Substitutions in a nanobody designed against Msr2723

The target was the Msr2723 protein from Hyphomicrobiales, with this sequence: MDRGPKKVAEPRPAPWRKRRNPMKQFHCGSLVPGCEWHTRADEEAEVMRRAVEHMRETHGETTIRETMIEAIRSRIEKVRDAA

The starting nanobody, numbered sequentially along the chain, was: EVQLVESGGGVVQPGGSLRLSCAASGFTLSTYNMYWYRQAAGIERELIAAIFTTGVTLYVDSVKGRFTISRDNSENTMYLQMNSLRAEDTGLYYCARPPGPLGASYNPDDDIWGQGTLVTVSS

Folding the sequences together gives this model.
């Protein structure tokens, strides 16, 4: 099953210690029309990091200003559990 | 041969300060977005700070106002200044560079990082 010791043995906390961090998501199409890329993560900063890397790699990213950060941040949504 | 070497970790009391260094070789640090991660016992590695190629920085809320990421292009080195340290900051600290060539599928498991430097905040 596993190769050697794992550095993170329990990635999920126990229910009484769970963080109140609903998943966050970003759909690039909300900022760049026609783009289908999206991502989800526990932390807004991680969603932001992934979105910035996507903008750099896919959309010619070279000027990541505070205004771009705010544009992405304003489009980060909490994931809702509708089911 | 791309390498990242972290240093500057140690044992400090709560409220203390440390400055971590991330020396890069095999690539020009300022041409990549660069990241600091930490890994505490029982938790997966988590992003804590970023410095983008433009110099724009990003921090998780738990370190904002206490930690400062910076870089020195002439030394090809990134830094993390950690002030007002708390027991919860204890862990292994890694610097990371995203994979290349850019434009392929982006997977954080493909980042380049070093072996980490240990920070212990203990009274």
């Amino acid at each position: 099953m596993d190769r050697g010791p794992k550095k993170v043995a329990e990635p999920r906390p126990a229910p009484w210690r769970k963080r109140r961090n609903p998943m966050k998501q970003f759909h690039c199409g909300s900022l760049v029309p026609g783009c289908e890329w999206h991502t989800r993560a526990d932390e807004e900063a991680e969603v932001m990091r992934r979105a910035v890397e996507h903008m750099r790699e896919t959309h010619g990213e070279t000027t990541i200003r505070e205004t771009m950060i705010e544009a992405i941040r304003s489009r980060i949504e909490k994931v809702r559990d509708a089911a | 041969e791309v390498q990242l070497v972290e240093s500057g970790g140690g044992v400090v009391q709560p409220g203390g300060s440390l400055r971590l260094s991330c020396a890069a070789s095999g690539f020009t640090l300022s041409t990549y977005n660069m990241y600091w991660y930490r890994q505490a016992a029982g938790i997966e590695r988590e992003l804590i700070a970023a410095i983008f190629t433009t110099g724009v920085t990003l921090y998780v809320d738990s370190v904002k106002g206490r930690f400062t990421i910076s870089r020195d292009n002439s030394e090809n080195t990134m830094y993390l200044q950690m002030n007002s340290l708390r027991a919860e900051d204890t862990g292994l600290y890694y610097c990371a560079r995203p994979p290349g060539p850019l434009g392929a599928s982006y997977n954080p498991d493909d980042d380049i990082w070093g072996q980490g430097t240990l920070v212990t905040v203990s009274s």

All structures here were modelled, so every effect on binding is a prediction rather than a measurement.

The first variant carried L58→V in the nanobody's CDR2, where leucine lay against A45 and M48 on a target helix. Predicted binding was reduced, and the leucine stayed. No reliable complex emerged, but the shorter valine probably could not reach as far into this nonpolar patch.

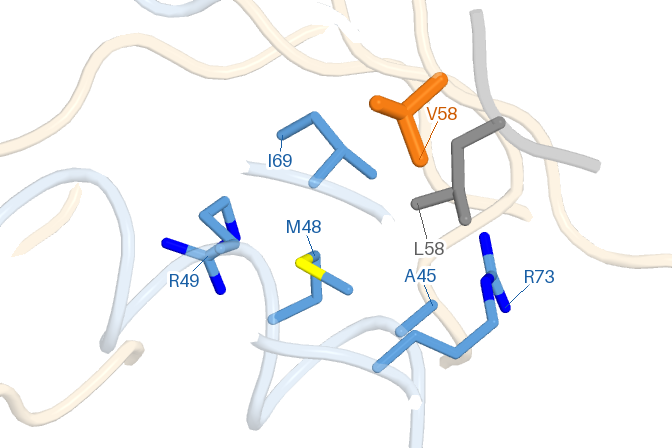
L58→V near target A45, M48, R49, I69 and R73, with the old side chain gray, the new one orange and target residues blue. Dashes in these pictures mark polar contacts in a single prediction; the description keeps to bonds found in a majority of the models.

V56→E was paired with Y106→D. The CDR2 valine grazed target I64, E66 and I69, while the CDR3 tyrosine hydrogen-bonded to target R49 and rested against E53 and E57. The pair came out behind the starting design in the prediction, without a dependable pose. Both new carboxylates may have been repelled by target glutamates, though their effects could not be separated.

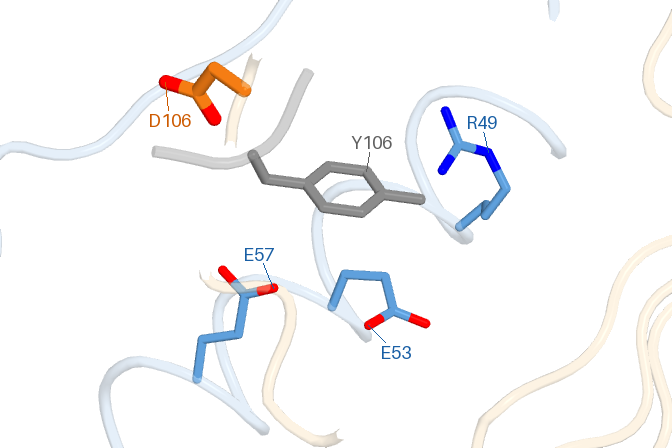
Y106→D, laid onto the earlier pose, beside target R49, E53 and E57.

Y106→W exchanged that same tyrosine, with its contacts to target R49, E53 and E57, for a larger ring. Predicted binding was essentially unchanged, and tyrosine was retained. In a shifted pose, tryptophan lay against target R49, R50 and E53, and nanobody D111 gained a salt bridge to that arginine, perhaps offsetting the lost hydrogen bond.

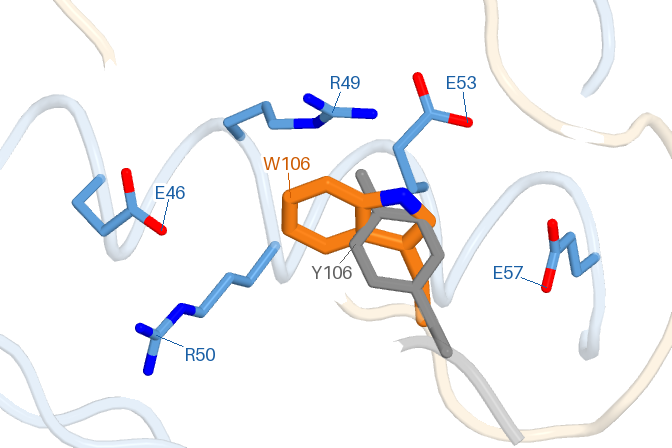
Y106→W among target E46, R49, R50, E53 and E57.

F52→I altered a CDR2 phenylalanine nestled among the target's V52, I64 and I69. The calculation strongly disfavored it and gave no trustworthy placement. Since isoleucine is also hydrophobic, this cluster seemed to need the ring's reach or flat shape.

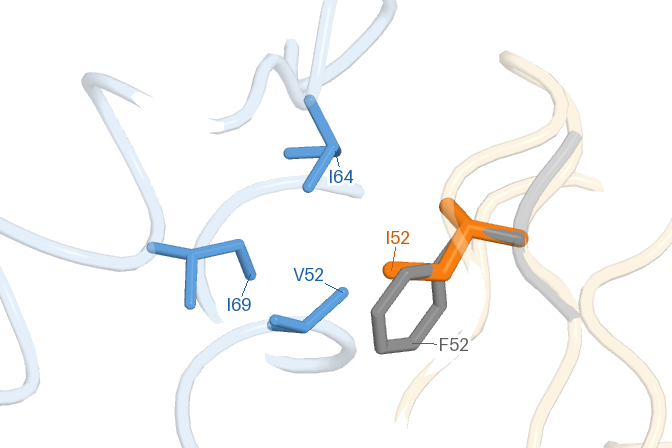
F52→I, laid onto the earlier pose, with target V52, I64 and I69.

In CDR1, Y35→D replaced a tyrosine that leaned on target R49 and E53 and hydrogen-bonded to the latter. Predicted binding was greatly reduced. The geometry was uncertain, but aspartate would remove the ring and bring negative charge near the glutamate.

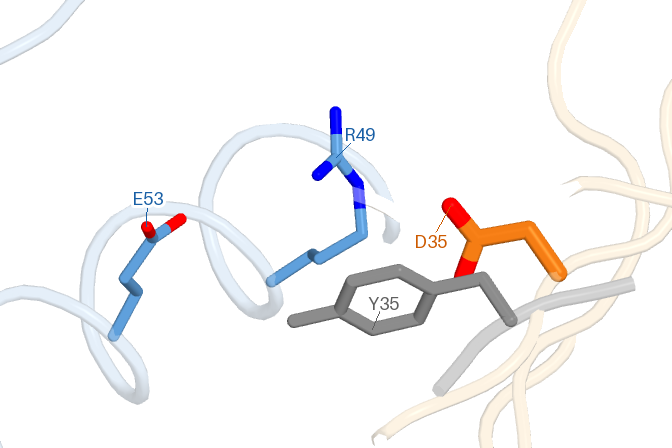
Y35→D beside target R49 and E53.

L58→W returned to the leucine touching target A45 and M48. It was computed to be highly unfavorable, with no well-defined complex. Taken with the valine result, this suggested a patch suited to leucine's size and shape.

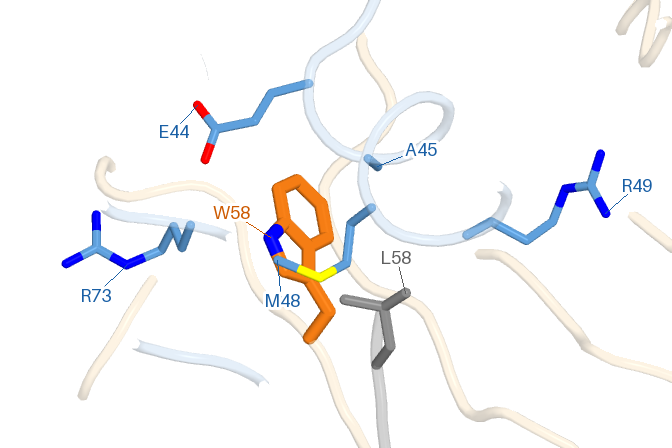
L58→W with target E44, A45, M48, R49 and R73.

T54→G removed a CDR2 side chain that contacted T63 and I64 in a target loop and hydrogen-bonded to the I64 backbone. Predicted binding was greatly improved, making this the best design so far and the basis of the next variants. Glycine formed a backbone-to-backbone hydrogen bond with target I64. Nanobody T53 gained hydrogen bonds to the target backbone at T62 and I64, and nanobody V56 settled against target I69. Losing the branched side chain probably let the two backbones fit together more closely.

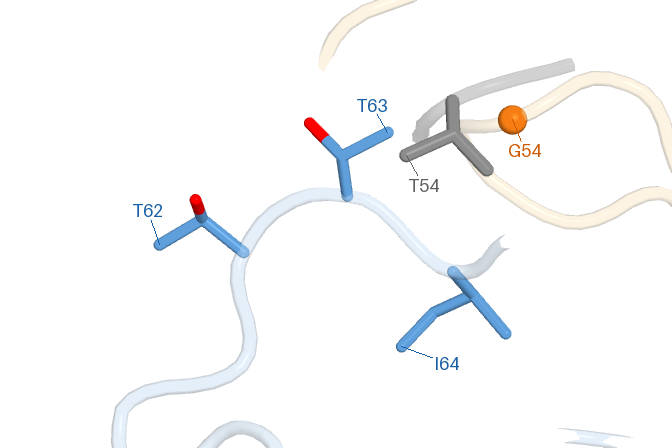
T54→G alongside target T62, T63 and I64.

N33→I changed the CDR1 asparagine that hydrogen-bonded to target E53. The variant fell far behind the G54 design in the prediction and could not be placed reliably. Isoleucine's side chain cannot donate that bond and may have left the carboxylate against a greasy surface.

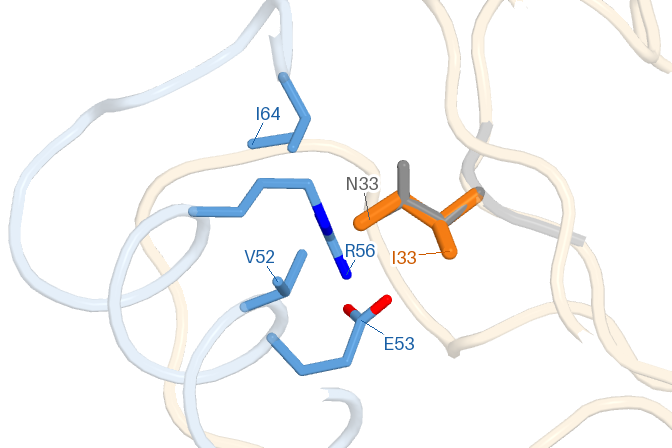
N33→I, laid onto the earlier pose, near target V52, E53, R56 and I64.

F52→N put a small amide in place of the ring contacting target V52, I64 and I69. It was predicted to destabilize the complex severely. No convincing pose resulted, but a short polar group would presumably cover those hydrophobic residues poorly.

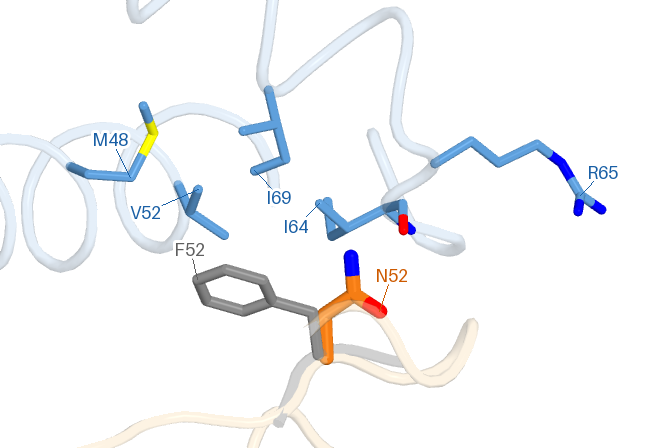
F52→N, laid onto the earlier pose, near target M48, V52, I64 and I69.

Y106→D was then made alone, at a tyrosine that now touched target R49, E53 and E57 and still hydrogen-bonded to the arginine. It was strongly disfavored by the calculation, and its contacts were unresolved. Aspartate was thus costly without V56→E, plausibly through loss of the ring and repulsion from the glutamates.

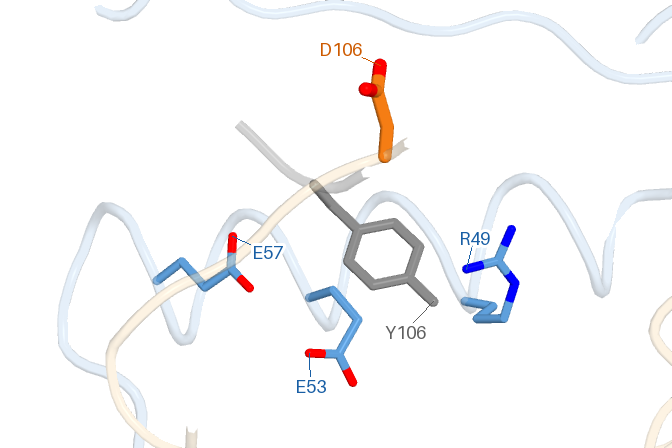
Y106→D, laid onto the earlier pose, with target R49, E53 and E57.

T53→Y came together with P101→E. The threonine hydrogen-bonded to the backbone of target T62 and I64, whereas the CDR3 proline had no persistent contact. Predicted binding dropped sharply. The pose moved, with tyrosine against target T62 and T63 and the new glutamate just reaching target E57. Nanobody L102 gained contact with target E53, and nanobody D111 a salt bridge to target R49, but G54 lost its backbone bond to the target. Disrupted loop pairing was a likely cause, although neither substitution was tested alone.

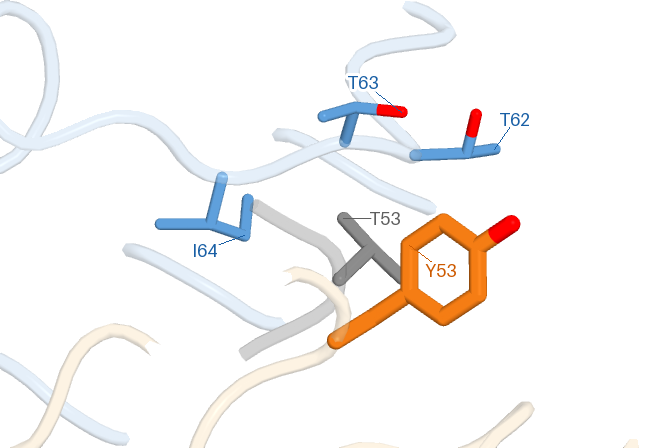
T53→Y beside target T62, T63 and I64.

F52→Y added a hydroxyl to the ring seated among target V52, I64 and I69. This was computed to be very unfavorable, and the binding mode was left in doubt. The site apparently lacked either room or a polar partner for the hydroxyl.

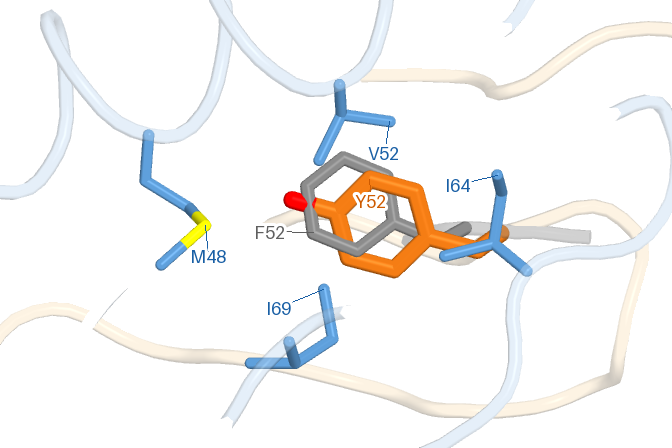
F52→Y among target M48, V52, I64 and I69.

Y59→E replaced a CDR2 tyrosine that only brushed target A45. Predicted binding was reduced. Glutamate made no lasting contact, while nanobody Y35 lost its packing against target E53, as did nanobody L47 against target R49. The tyrosine may have supported the binding surface indirectly.

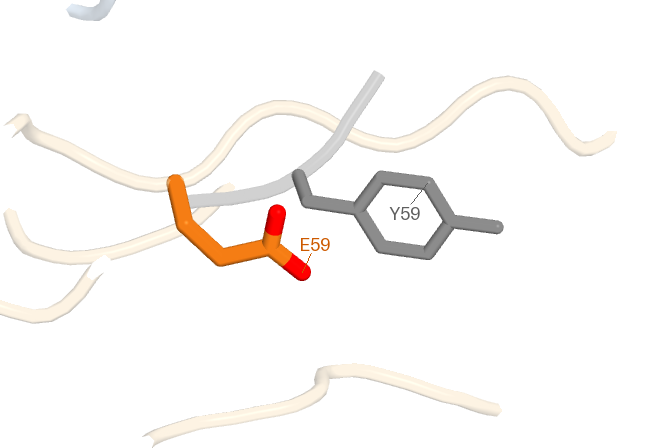
Y59→E, with no target residue close enough to be drawn.

N33→S and G54→S were combined, changing the asparagine bonded to target E53 and the glycine paired with the target I64 backbone. The calculation heavily disfavored the variant and yielded no settled arrangement. Serine might have been too short at 33, too restrictive at 54, or both.

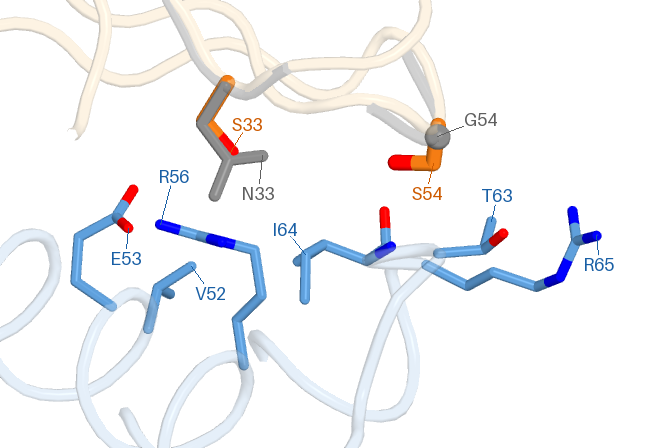
N33→S and G54→S, laid onto the earlier pose, near target E53, R56, T63 and I64.

P98→E substituted a CDR3 proline that sat against target E53. The complex was predicted to be much less stable, and no credible pose was found. Like charges may have repelled, and the loop may also have lost useful rigidity.

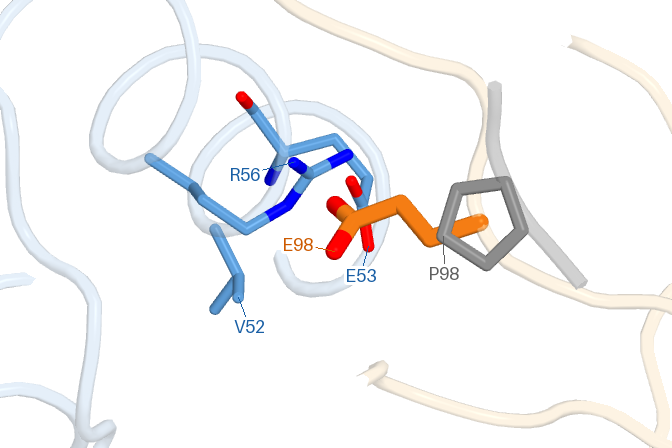
P98→E, laid onto the earlier pose, with target V52, E53 and R56.

Further along CDR3, S105→G replaced a serine in marginal contact with target E57. The variant came out ahead in the prediction, so G105 joined G54 in the best design so far. The glycine backbone hydrogen-bonded to that glutamate, possibly because the loop could now turn toward it more easily.

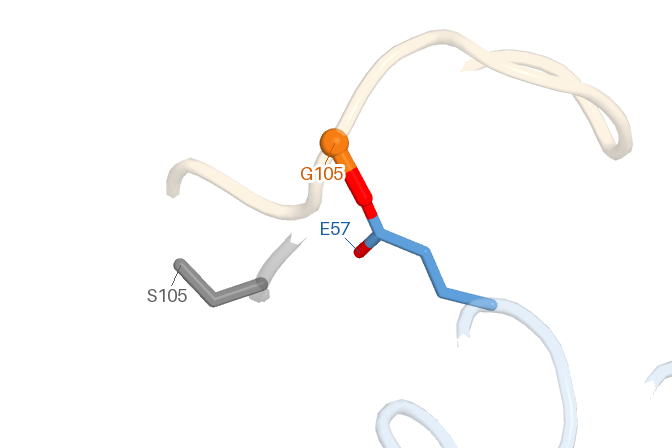
S105→G near target E57, with the old nanobody laid onto the new pose.

V56→P and P108→Y were introduced together. By now the valine contacted target R65, E66 and I69, while the CDR3 proline had no regular partner on the target. The pair was favored by the calculation, and both were carried forward. The new proline kept the valine's contacts and added target I64, whereas Y108 made no consistent contact. A snugger fit at 56 was plausible, but the gain could not be assigned to either substitution alone.

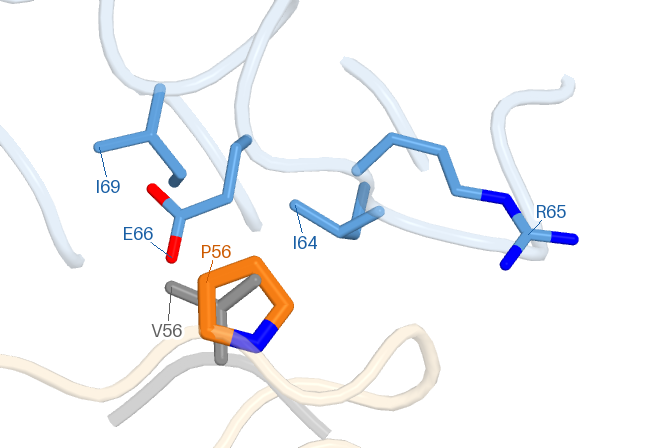
V56→P with target I64, R65, E66 and I69.

P56→Q then exchanged the proline lying across target I64, R65, E66 and I69. Predicted binding fell far below that of the best design so far. The nanobody shifted, and glutamine retained only target E66 and I69. A compact, rigid residue seemed to suit this surface better than a long polar one.

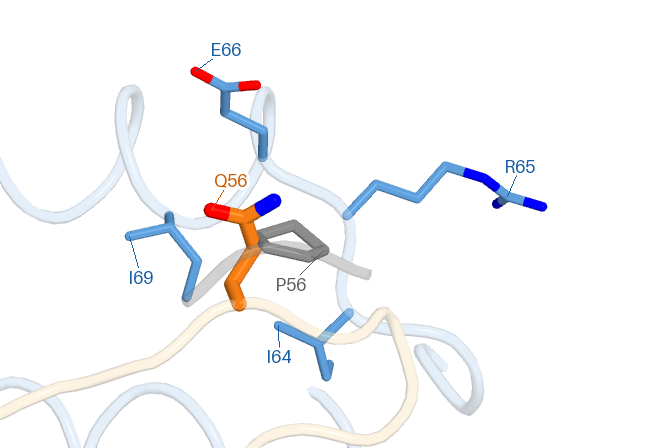
P56→Q with target I64, R65, E66 and I69.

Y59→E was combined with Y106→M, replacing one tyrosine that skimmed target A45 and another that now rested only on target E57. The pair was computed to be strongly unfavorable, with no pose firm enough to explain why. Y59→E had already been disfavored alone, so methionine's share remained unclear.

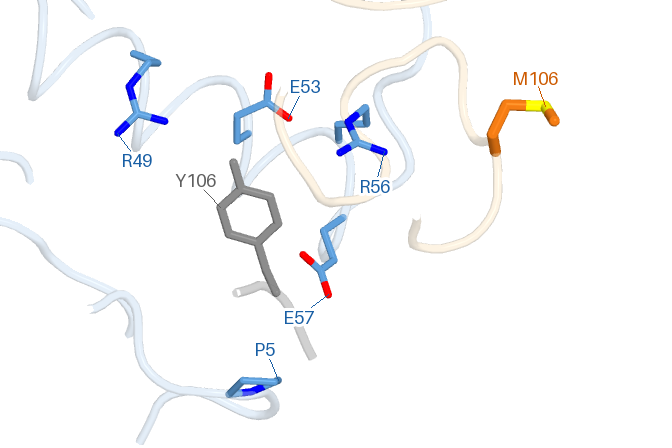
Y106→M, laid onto the earlier pose, near target R49, E53, R56 and E57.

The best design overall carried T54→G, V56→P, S105→G and P108→Y, had a confidently modelled interface, and came out far ahead of the start in predicted binding: EVQLVESGGGVVQPGGSLRLSCAASGFTLSTYNMYWYRQAAGIERELIAAIFTGGPTLYVDSVKGRFTISRDNSENTMYLQMNSLRAEDTGLYYCARPPGPLGAGYNYDDDIWGQGTLVTVSS

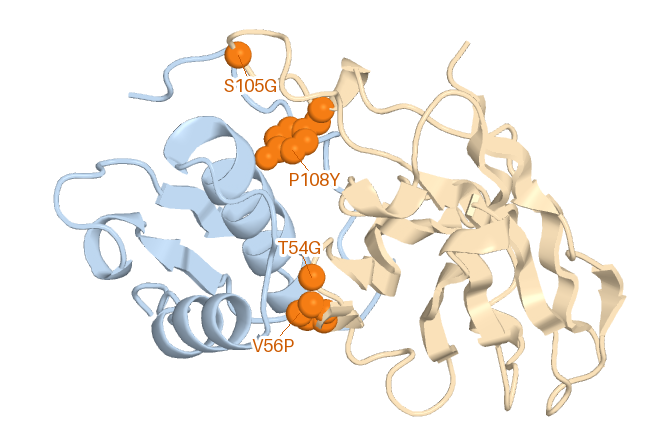
The final complex, with the target pale blue, the nanobody pale orange and side chains differing from the start as orange spheres.

The predictions favored a binder whose CDR2 paired with the target backbone at T62 and I64, using threonine at 53 and glycine at 54. Around that pairing they favored closely fitted nonpolar residues: phenylalanine at 52 among target V52, I64 and I69, leucine at 58 against target A45 and M48, and a compact residue such as proline at 56. Along the target's charged helix, the preferred design offered hydrogen bonds from nanobody N33 and Y35 to target E53, and from framework Y37, which was never varied, to target R49. In CDR3, the calculation favored proline at 98, glycine at 105 and an aromatic ring at 106. It disfavored resizing nanobody residues 52 and 58, adding polarity at 52, giving up the hydrogen bond at 33, replacing Y59 with glutamate, and placing acidic side chains near target E53 and E57.